Side-chain swaps in an antibody Fv against the protease Prp

A glutamate just beyond a short strand marks this site, placing a negative charge beside a run of hydrophobic side chains. It belongs to the target, the ribosomal processing cysteine protease Prp from Bacillaceae. No affinity experiment stands behind what follows; structures and outcomes alike are computed predictions.

Target sequence: MTKITIERIKDGRIGSFKISGHAFFSDYGTDIVCAGISAVSVGTVNALEAICHIDSEINTVIDEKKGFLKYQLPVDLNDDDMQKAQLILEAMIVSLQTIAASYGDYVTINE

Starting Fv: VH: QVQLVQSGAEVKKPGASVKVSCKGSGYTKSNPYYHWVRQAPGQRLEWIGEIETGRGDSKYNQKFKGRVTLTVDISASTAYMELSSLRSEDTAVYYCARTRFFFGLVIWGQGTLVTVSS VL: DVVMTQSPLSLPVTPGEPASISCRSSQSYENKDASKPANWYLQKPGQSPQLLIYGLEKEASGVPDRFSGSGSGTDFTLKISRVEAEDVGVYYCMQKLNGKKTFGQGTKVEIK

Computed backbone of the complex, before any changes:
Amino acid sequence: MTKITIERIKDGRIGSFKISGHAFFSDYGTDIVCAGISAVSVGTVNALEAICHIDSEINTVIDEKKGFLKYQLPVDLNDDDMQKAQLILEAMIVSLQTIAASYGDYVTINE
Amino acid sequence: QVQLVQSGAEVKKPGASVKVSCKGSGYTKSNPYYHWVRQAPGQRLEWIGEIETGRGDSKYNQKFKGRVTLTVDISASTAYMELSSLRSEDTAVYYCARTRFFFGLVIWGQGTLVTVSS
Amino acid sequence: DVVMTQSPLSLPVTPGEPASISCRSSQSYENKDASKPANWYLQKPGQSPQLLIYGLEKEASGVPDRFSGSGSGTDFTLKISRVEAEDVGVYYCMQKLNGKKTFGQGTKVEIK
């Protein structure tokens, strides 16, 4: 069971997200749900770095033994980068929800 | 199992250019950047720059800006570093490297010796 | 520009004993990121560099428990709790500042 948790701050903006349950370490491609979740979430962290200039190394925690990824959005982004980051993160949530709608027995999303 | 294999050693004259290749294999779930680092004999590691594979966006150490060009051939899984107007102080081992997930530079090529001599 | 300064530059060690390497990032007038976490690399003789520590204190995959990183501000430390013969080589700290990566001079660790 892959568990996805989205944390929003008081004004509704996304502050962080966490994904757990081995989604990132299914290396051999036999689990289409894990592969999809990994592609969307890792791709989103890379997009935040490439487009919003957010250092992924500092803002991402991966624990290979426990099979999870946690991402923390910096609070000190300028307004333009914050707006772009929120759009990118909302797109990630929609993509993850699309996977969960088709594979609800294997993945849950908590907001 | 992820590997970066670089092109062989080169000997160049001052003023020439060199293009070093870096072919990746087994690389499917990593950060989309190739990094280039060099090491002159007896000297520290020196970061040259990076290129993002999808959009082709590159960032250079200012020391090399204007002389270095980074490119990627996505279909061949190969990154290239071209350094022009070579000087004797450009004699070094040139490495390509990539991150794994969001760790530091985990995957390194074997290095390419470039010798610039008259 | 950022300068990373390592100490010592040469460190002869006896197997089984601890070792410690210090790294200091310079402070530029423009650089509020001077205290960002450092990475540590080991370059064994004749080999490419290998990552030991990232994000200041996080061990890379496959790195033995005897390696640990720490630091604050501009001062960073790599510790080896019990040196083994396989730990010989040159150790580099590296810091990412303003999108640029800067390595220290290196510390050569060798068995005496």

Numbering is sequential along each chain. Binder residues carry VH or VL, and all others belong to the target. At the start, that glutamate, E64, forms a salt bridge with VH R100, while VH F101, VH F102 and VH F103 of CDR-H3 cover a surface including V42, V45 and I62. Each mutant is compared with the parent, the best design so far.

Problem 1. Can VH S30Y with VL K58F be regarded as beneficial for engagement of the target?

Solution. Yes, the pair is predicted to be beneficial, and both swaps are kept. In CDR-H1, VH Y30 only grazes the target, as the serine does. In CDR-L2, VL F58 rests against V61 and D63, where the lysine merely brushes V61. The pose shifts, adding a hydrogen bond from VL Y54 to the E64 backbone and a salt bridge from VL E59 to K65. A flat ring plausibly suits the strand surface, but neither swap can be credited alone.

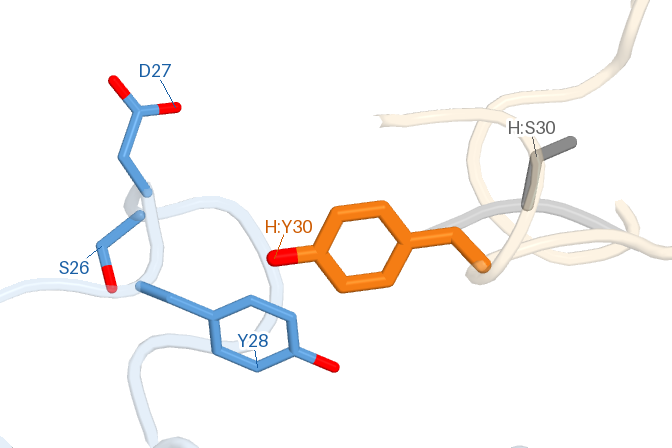
VH S30Y near S26, D27 and Y28, with the old side chain gray, the new one orange and target residues blue. Throughout, dashed lines are the polar contacts of just the one model drawn; a bond that most other predictions lack is treated as absent in the text.

Problem 2. Were the binder to carry VH R100F and VH F102L, how would it fare relative to the parent?

Solution. Far worse, by prediction. In the parent, VH R100 pairs with E64, and VH F102 spans V42, V45, S56, T60 and I62. Losing the charge and the broad ring may be costly, but the mutant cannot be placed reliably, so its contacts are unknown.

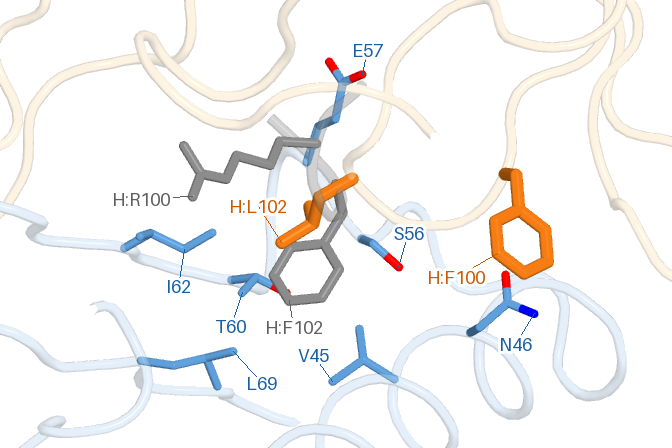
VH R100F and VH F102L, with target residues including V45, S56, T60 and I62.

Problem 3. Does VL D33Y make the association less stable?

Solution. No, the modelled association becomes more stable, and this mutant becomes the parent. The CDR-L1 aspartate hardly reaches I58, whereas tyrosine lies against it. Elsewhere, VH Y33 settles onto E49. The ring probably covers the isoleucine better, and removing a negative charge near D55 and E57 may also help.

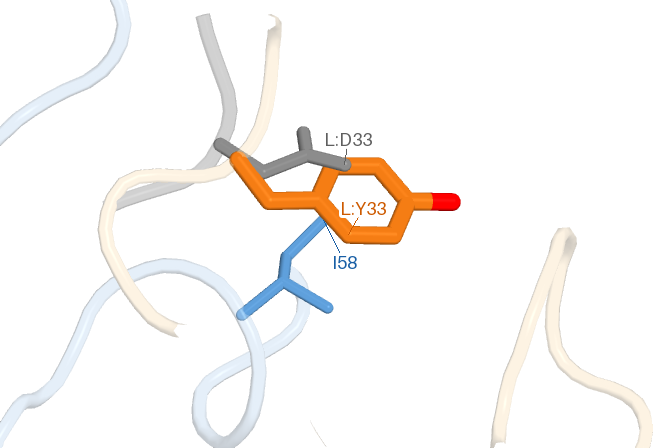
VL D33Y beside I58.

Problem 4. How would VH F101R with VL N39R change engagement with the target?

Solution. It greatly weakens predicted engagement. VH F101 touches F24, F25 and V42; arginine keeps V42 but trades the aromatic partners for a hydrogen bond to N46. In CDR-L1, VL R39 turns a faint contact with E57 into a salt bridge, while VL K101 loses its own bridge there. The new polar bonds seem poor payment for the lost hydrophobic contact.

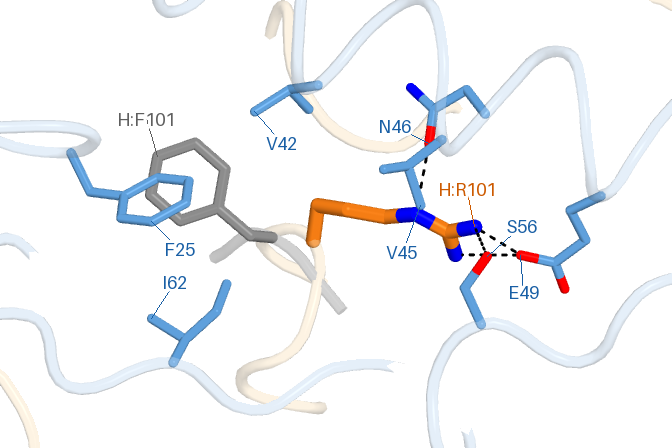
VH F101R, with target residues including F25, V42 and N46.

Problem 5. What do VH K29Y and VH G104H do to affinity for the target?

Solution. They lower predicted affinity. Both positions stay marginal: VH 29 in CDR-H1 moves from S26 toward G29 and A35, and VH 104 in CDR-H3 from E57 toward E64. The pose shifts, and I58 loses both the VL Y33 ring and its backbone hydrogen bond with VL A34. That disturbance may outweigh gains such as a salt bridge from VL K36 to D55.

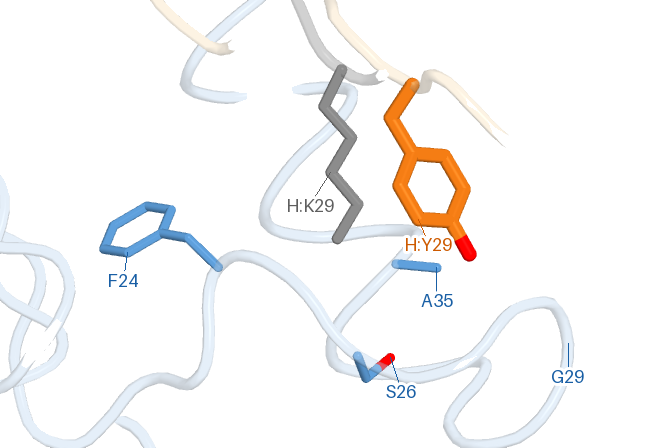
VH K29Y near F24, S26, G29 and A35.

Problem 6. Can VH F101V with VL Y33L be regarded as beneficial?

Solution. No, the pair is computed to be highly detrimental. VH V101 meets I62 and E64 in place of the ring's F24, F25 and V42. VL L33 makes no lasting contact, and the VL A34 bond to I58 disappears. The smaller aliphatic side chains apparently cannot stand in for the rings, though their separate costs are unknown.

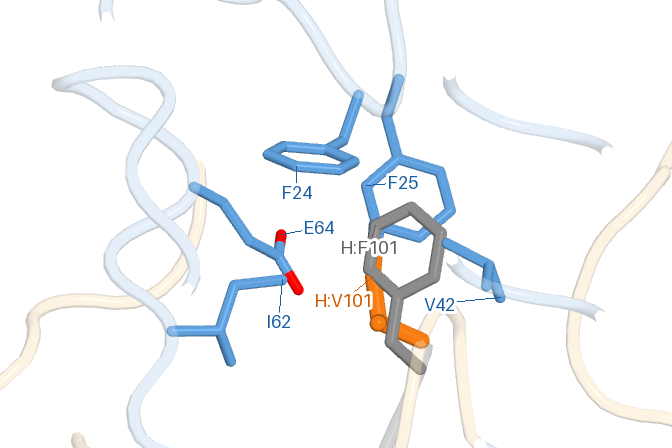
VH F101V with F24, F25, V42, I62 and E64.

Problem 7. Were the binder to carry VH R55Y and VH G104S, how would it fare?

Solution. It is expected to fare much worse than the parent. In CDR-H2, the arginine's hydrogen bond to the A50 backbone gives way to tyrosine resting on I51. VH S104 finds no steady partner, where glycine skims E57. VL Y33 leaves I58, and VL A34 touches I58 without its backbone bond, so the harm may be partly indirect.

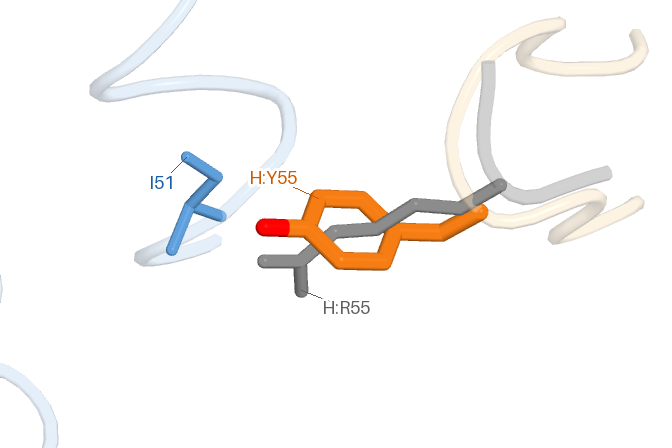
VH R55Y beside I51, with the old binder laid onto the new pose.

Problem 8. Do VH R100F and VH F102L make the association less stable now that the parent carries VL Y33?

Solution. Yes, the predicted association becomes less stable. VH F100 keeps the arginine's contact with F25 but cannot form its salt bridge with E64. VH L102 retains S56 and T60 while losing V42, V45 and I62. The neighbouring phenylalanines gain contacts, seemingly too little to replace the charge and the ring's reach.

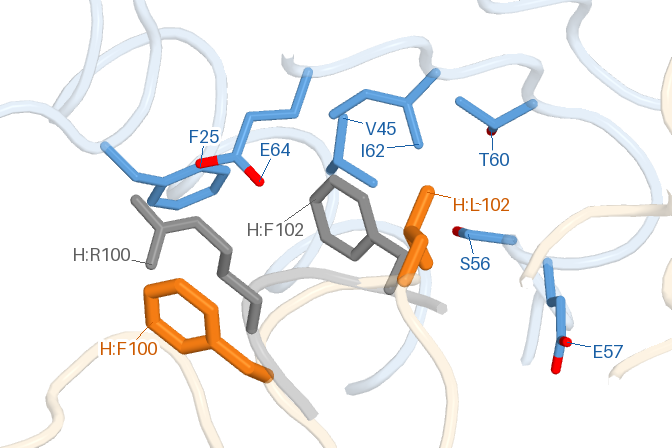
VH R100F and VH F102L, with target residues including F25, S56, T60 and E64.

Problem 9. How would VH P32L with VL S35N change engagement?

Solution. It strengthens predicted engagement, and both swaps pass into the parent. In CDR-L1, VL N35 keeps the serine's hydrogen bonds to the backbones of E57, I58 and T60, and extends its packing from I58 to T60 and V61. VH L32 gives up the proline's contact with N46, but VH Y30 now meets A50, and VH N31 bonds to the N46 backbone. A fuller fit by asparagine, a loop freed from proline, or both could explain the gain.

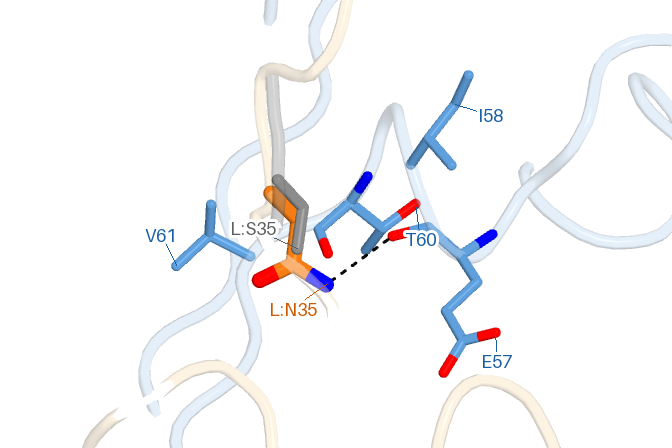
VL S35N with E57, I58, T60 and V61.

Problem 10. What does VL P37V do to affinity?

Solution. It lowers computed affinity sharply. Proline and valine both lie against E57, so the contacts do not explain the drop. Proline restricts the backbone and may hold CDR-L1 in a useful shape.

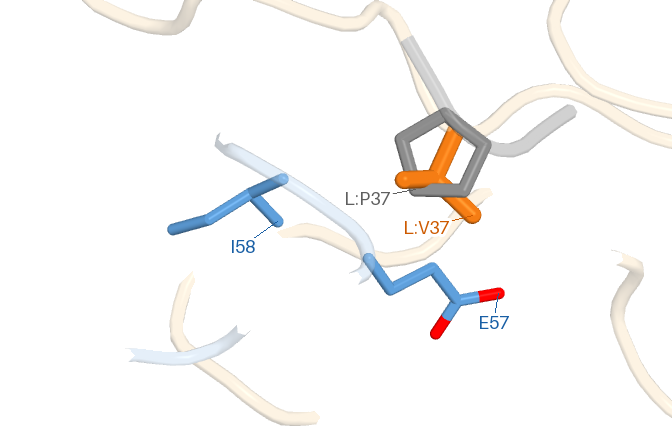
VL P37V beside E57 and I58.

Problem 11. Can VH G104R with VL F58N be regarded as beneficial?

Solution. No, the pair is predicted to be severely detrimental, and no dependable pose emerges. In the parent, VH G104 skims E57 and VL F58 covers V61 and D63. Arginine might crowd CDR-H3 and asparagine might leave the strand uncovered, but both ideas are conjecture.

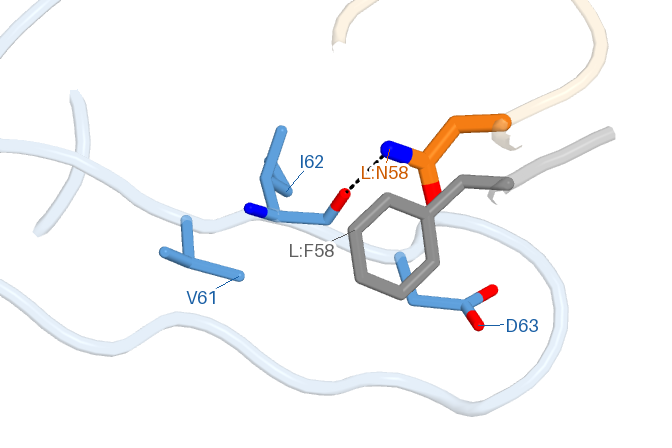
VL F58N with V61, I62 and D63.

Problem 12. Were the binder to carry VL Y33R and VL F58H, how would it fare?

Solution. Far worse than the parent, according to the prediction. VL R33 still lies on I58, while VL H58 keeps D63 but loses V61. Across the interface, CDR-H1 rearranges and VH N31 loses its bond to the N46 backbone. Both swaps put more polar groups at hydrophobic spots, which is probably a poorer match.

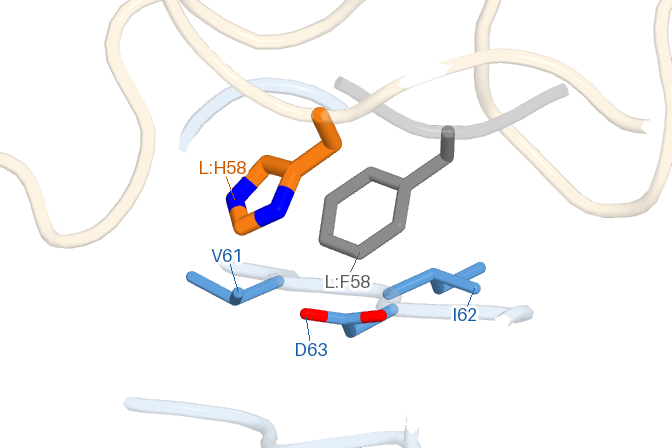
VL F58H with V61, I62 and D63.

Problem 13. Does VL A34F make the association less stable?

Solution. Yes, the modelled association becomes much less stable. The alanine sits against N59 and Q72 and bonds to I58 backbone to backbone. Phenylalanine reaches V61, K70, Y71 and Q72, but both it and VL N35 lack the parent's backbone bonds to I58. The bulk appears to lever CDR-L1 out of its close fit.

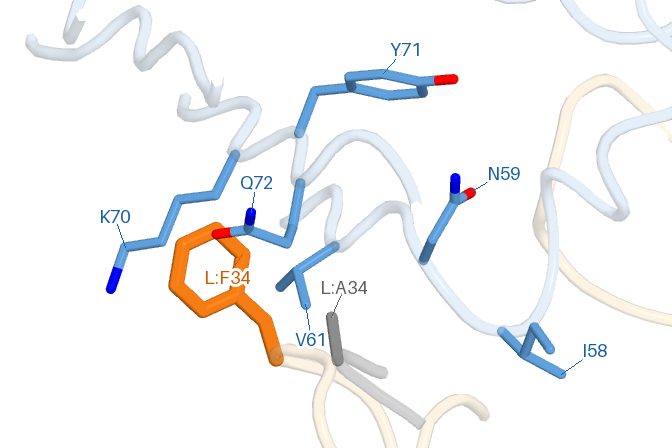
VL A34F with I58, N59, V61, K70, Y71 and Q72.

Problem 14. How would VH F103K with VL F58W change engagement?

Solution. It weakens predicted engagement by a wide margin. VH K103 gives up the ring's contact with I62 and forms a salt bridge with E64, while VH R100 and VL Y54 lose their bonds to that residue. VL W58 keeps V61 and D63. The lysine may simply displace an existing partner, though the larger tryptophan could share the blame.

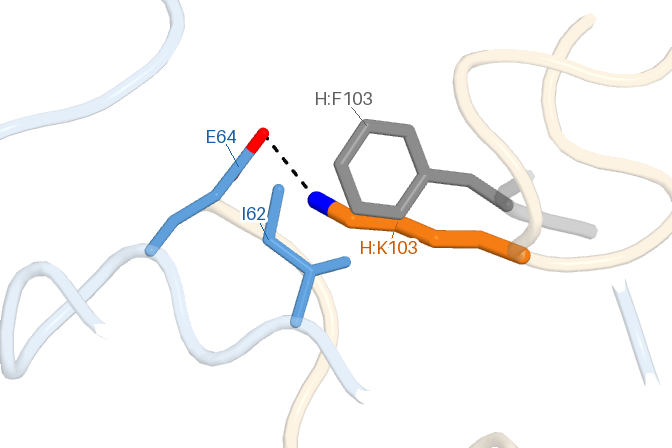
VH F103K beside I62 and E64.

Problem 15. What does VH F102N do to affinity?

Solution. It lowers predicted affinity. The ring's spread over V42, V45, N46, S56 and T60 is replaced by contact with E57 and a hydrogen bond to the T60 backbone. VH F101 takes up V45 and T60, apparently without making up the loss. Together with the leucine mutants, this suggests a preference for a large hydrophobic ring.

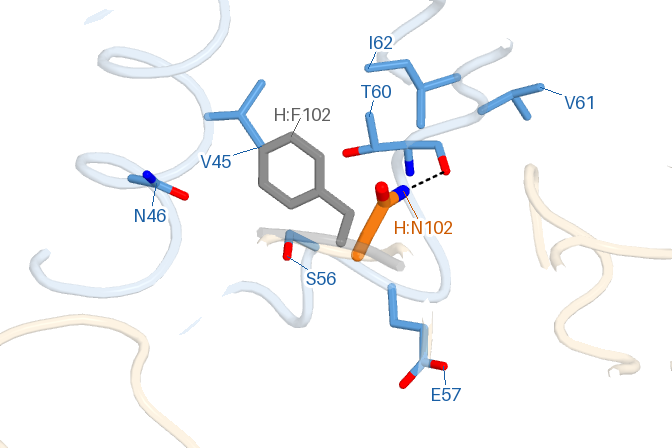
VH F102N, with target residues including V45, E57 and T60.

Problem 16. Can VH Y33K be regarded as beneficial?

Solution. No, it is predicted to be detrimental. In CDR-H1, the tyrosine's hydrogen bond to E49 becomes a salt bridge, but VH N31 loses its bond to the N46 backbone and its contacts with E49 and A50. A flexible lysine may support the loop less well than the ring does.

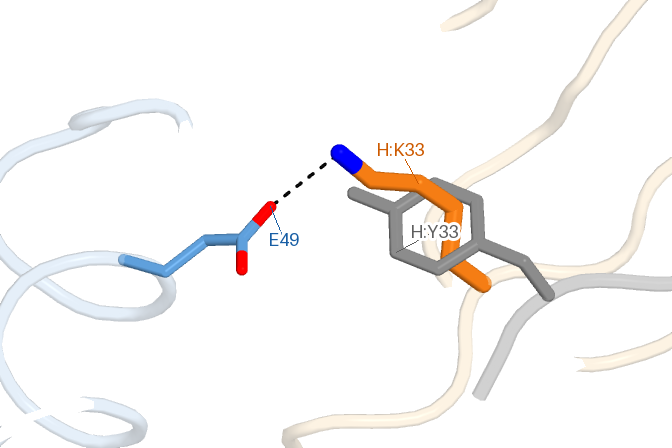
VH Y33K beside E49.

The best design of the series is the mutant of Problem 9, predicted to bind far better than the start. It carries VH S30Y, VH P32L, VL D33Y, VL S35N and VL K58F.

Final Fv: VH: QVQLVQSGAEVKKPGASVKVSCKGSGYTKYNLYYHWVRQAPGQRLEWIGEIETGRGDSKYNQKFKGRVTLTVDISASTAYMELSSLRSEDTAVYYCARTRFFFGLVIWGQGTLVTVSS VL: DVVMTQSPLSLPVTPGEPASISCRSSQSYENKYANKPANWYLQKPGQSPQLLIYGLEFEASGVPDRFSGSGSGTDFTLKISRVEAEDVGVYYCMQKLNGKKTFGQGTKVEIK

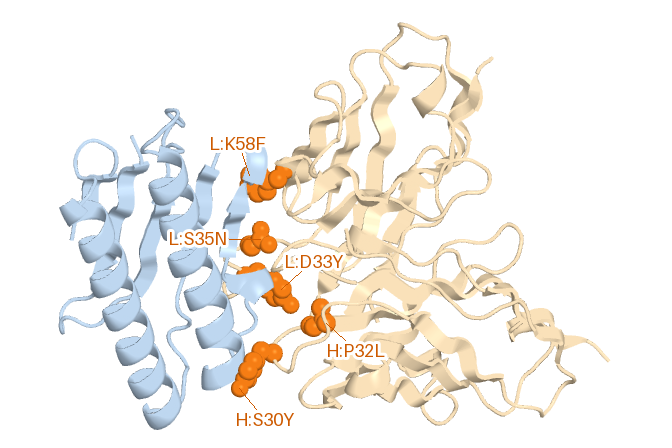
The whole final complex, with the target pale blue, the binder pale orange and side chains that differ from the start as orange spheres.

The predictions favor aromatic rings over this target's hydrophobic patches: VH F101 on V42, VH F102 across V42, V45 and T60, VH F103 on I62, VL Y33 on I58 and VL F58 on V61. Single swaps support VH F102 and VL Y33, while the other rings rest on paired swaps. Along E57 to T60, the predictions favor a close-fitting CDR-L1, with small VL A34, hydrogen-bonding VL N35 and rigid VL P37.

Around that core, the favored design pairs VH R100 with E64, VL K96 with D55 and E57, and VL E59 and VL D65 with K65. Hydrogen bonds run from VH N31 to N46, VH Y33 to E49 and VL Y54 to the backbones of I62 and E64. The predictions argue against shrinking or charging the contact rings, adding bulk at VL A34, replacing VL P37 and, less certainly, enlarging VH G104. They do not favor a new salt bridge that comes at the price of existing packing or backbone hydrogen bonds.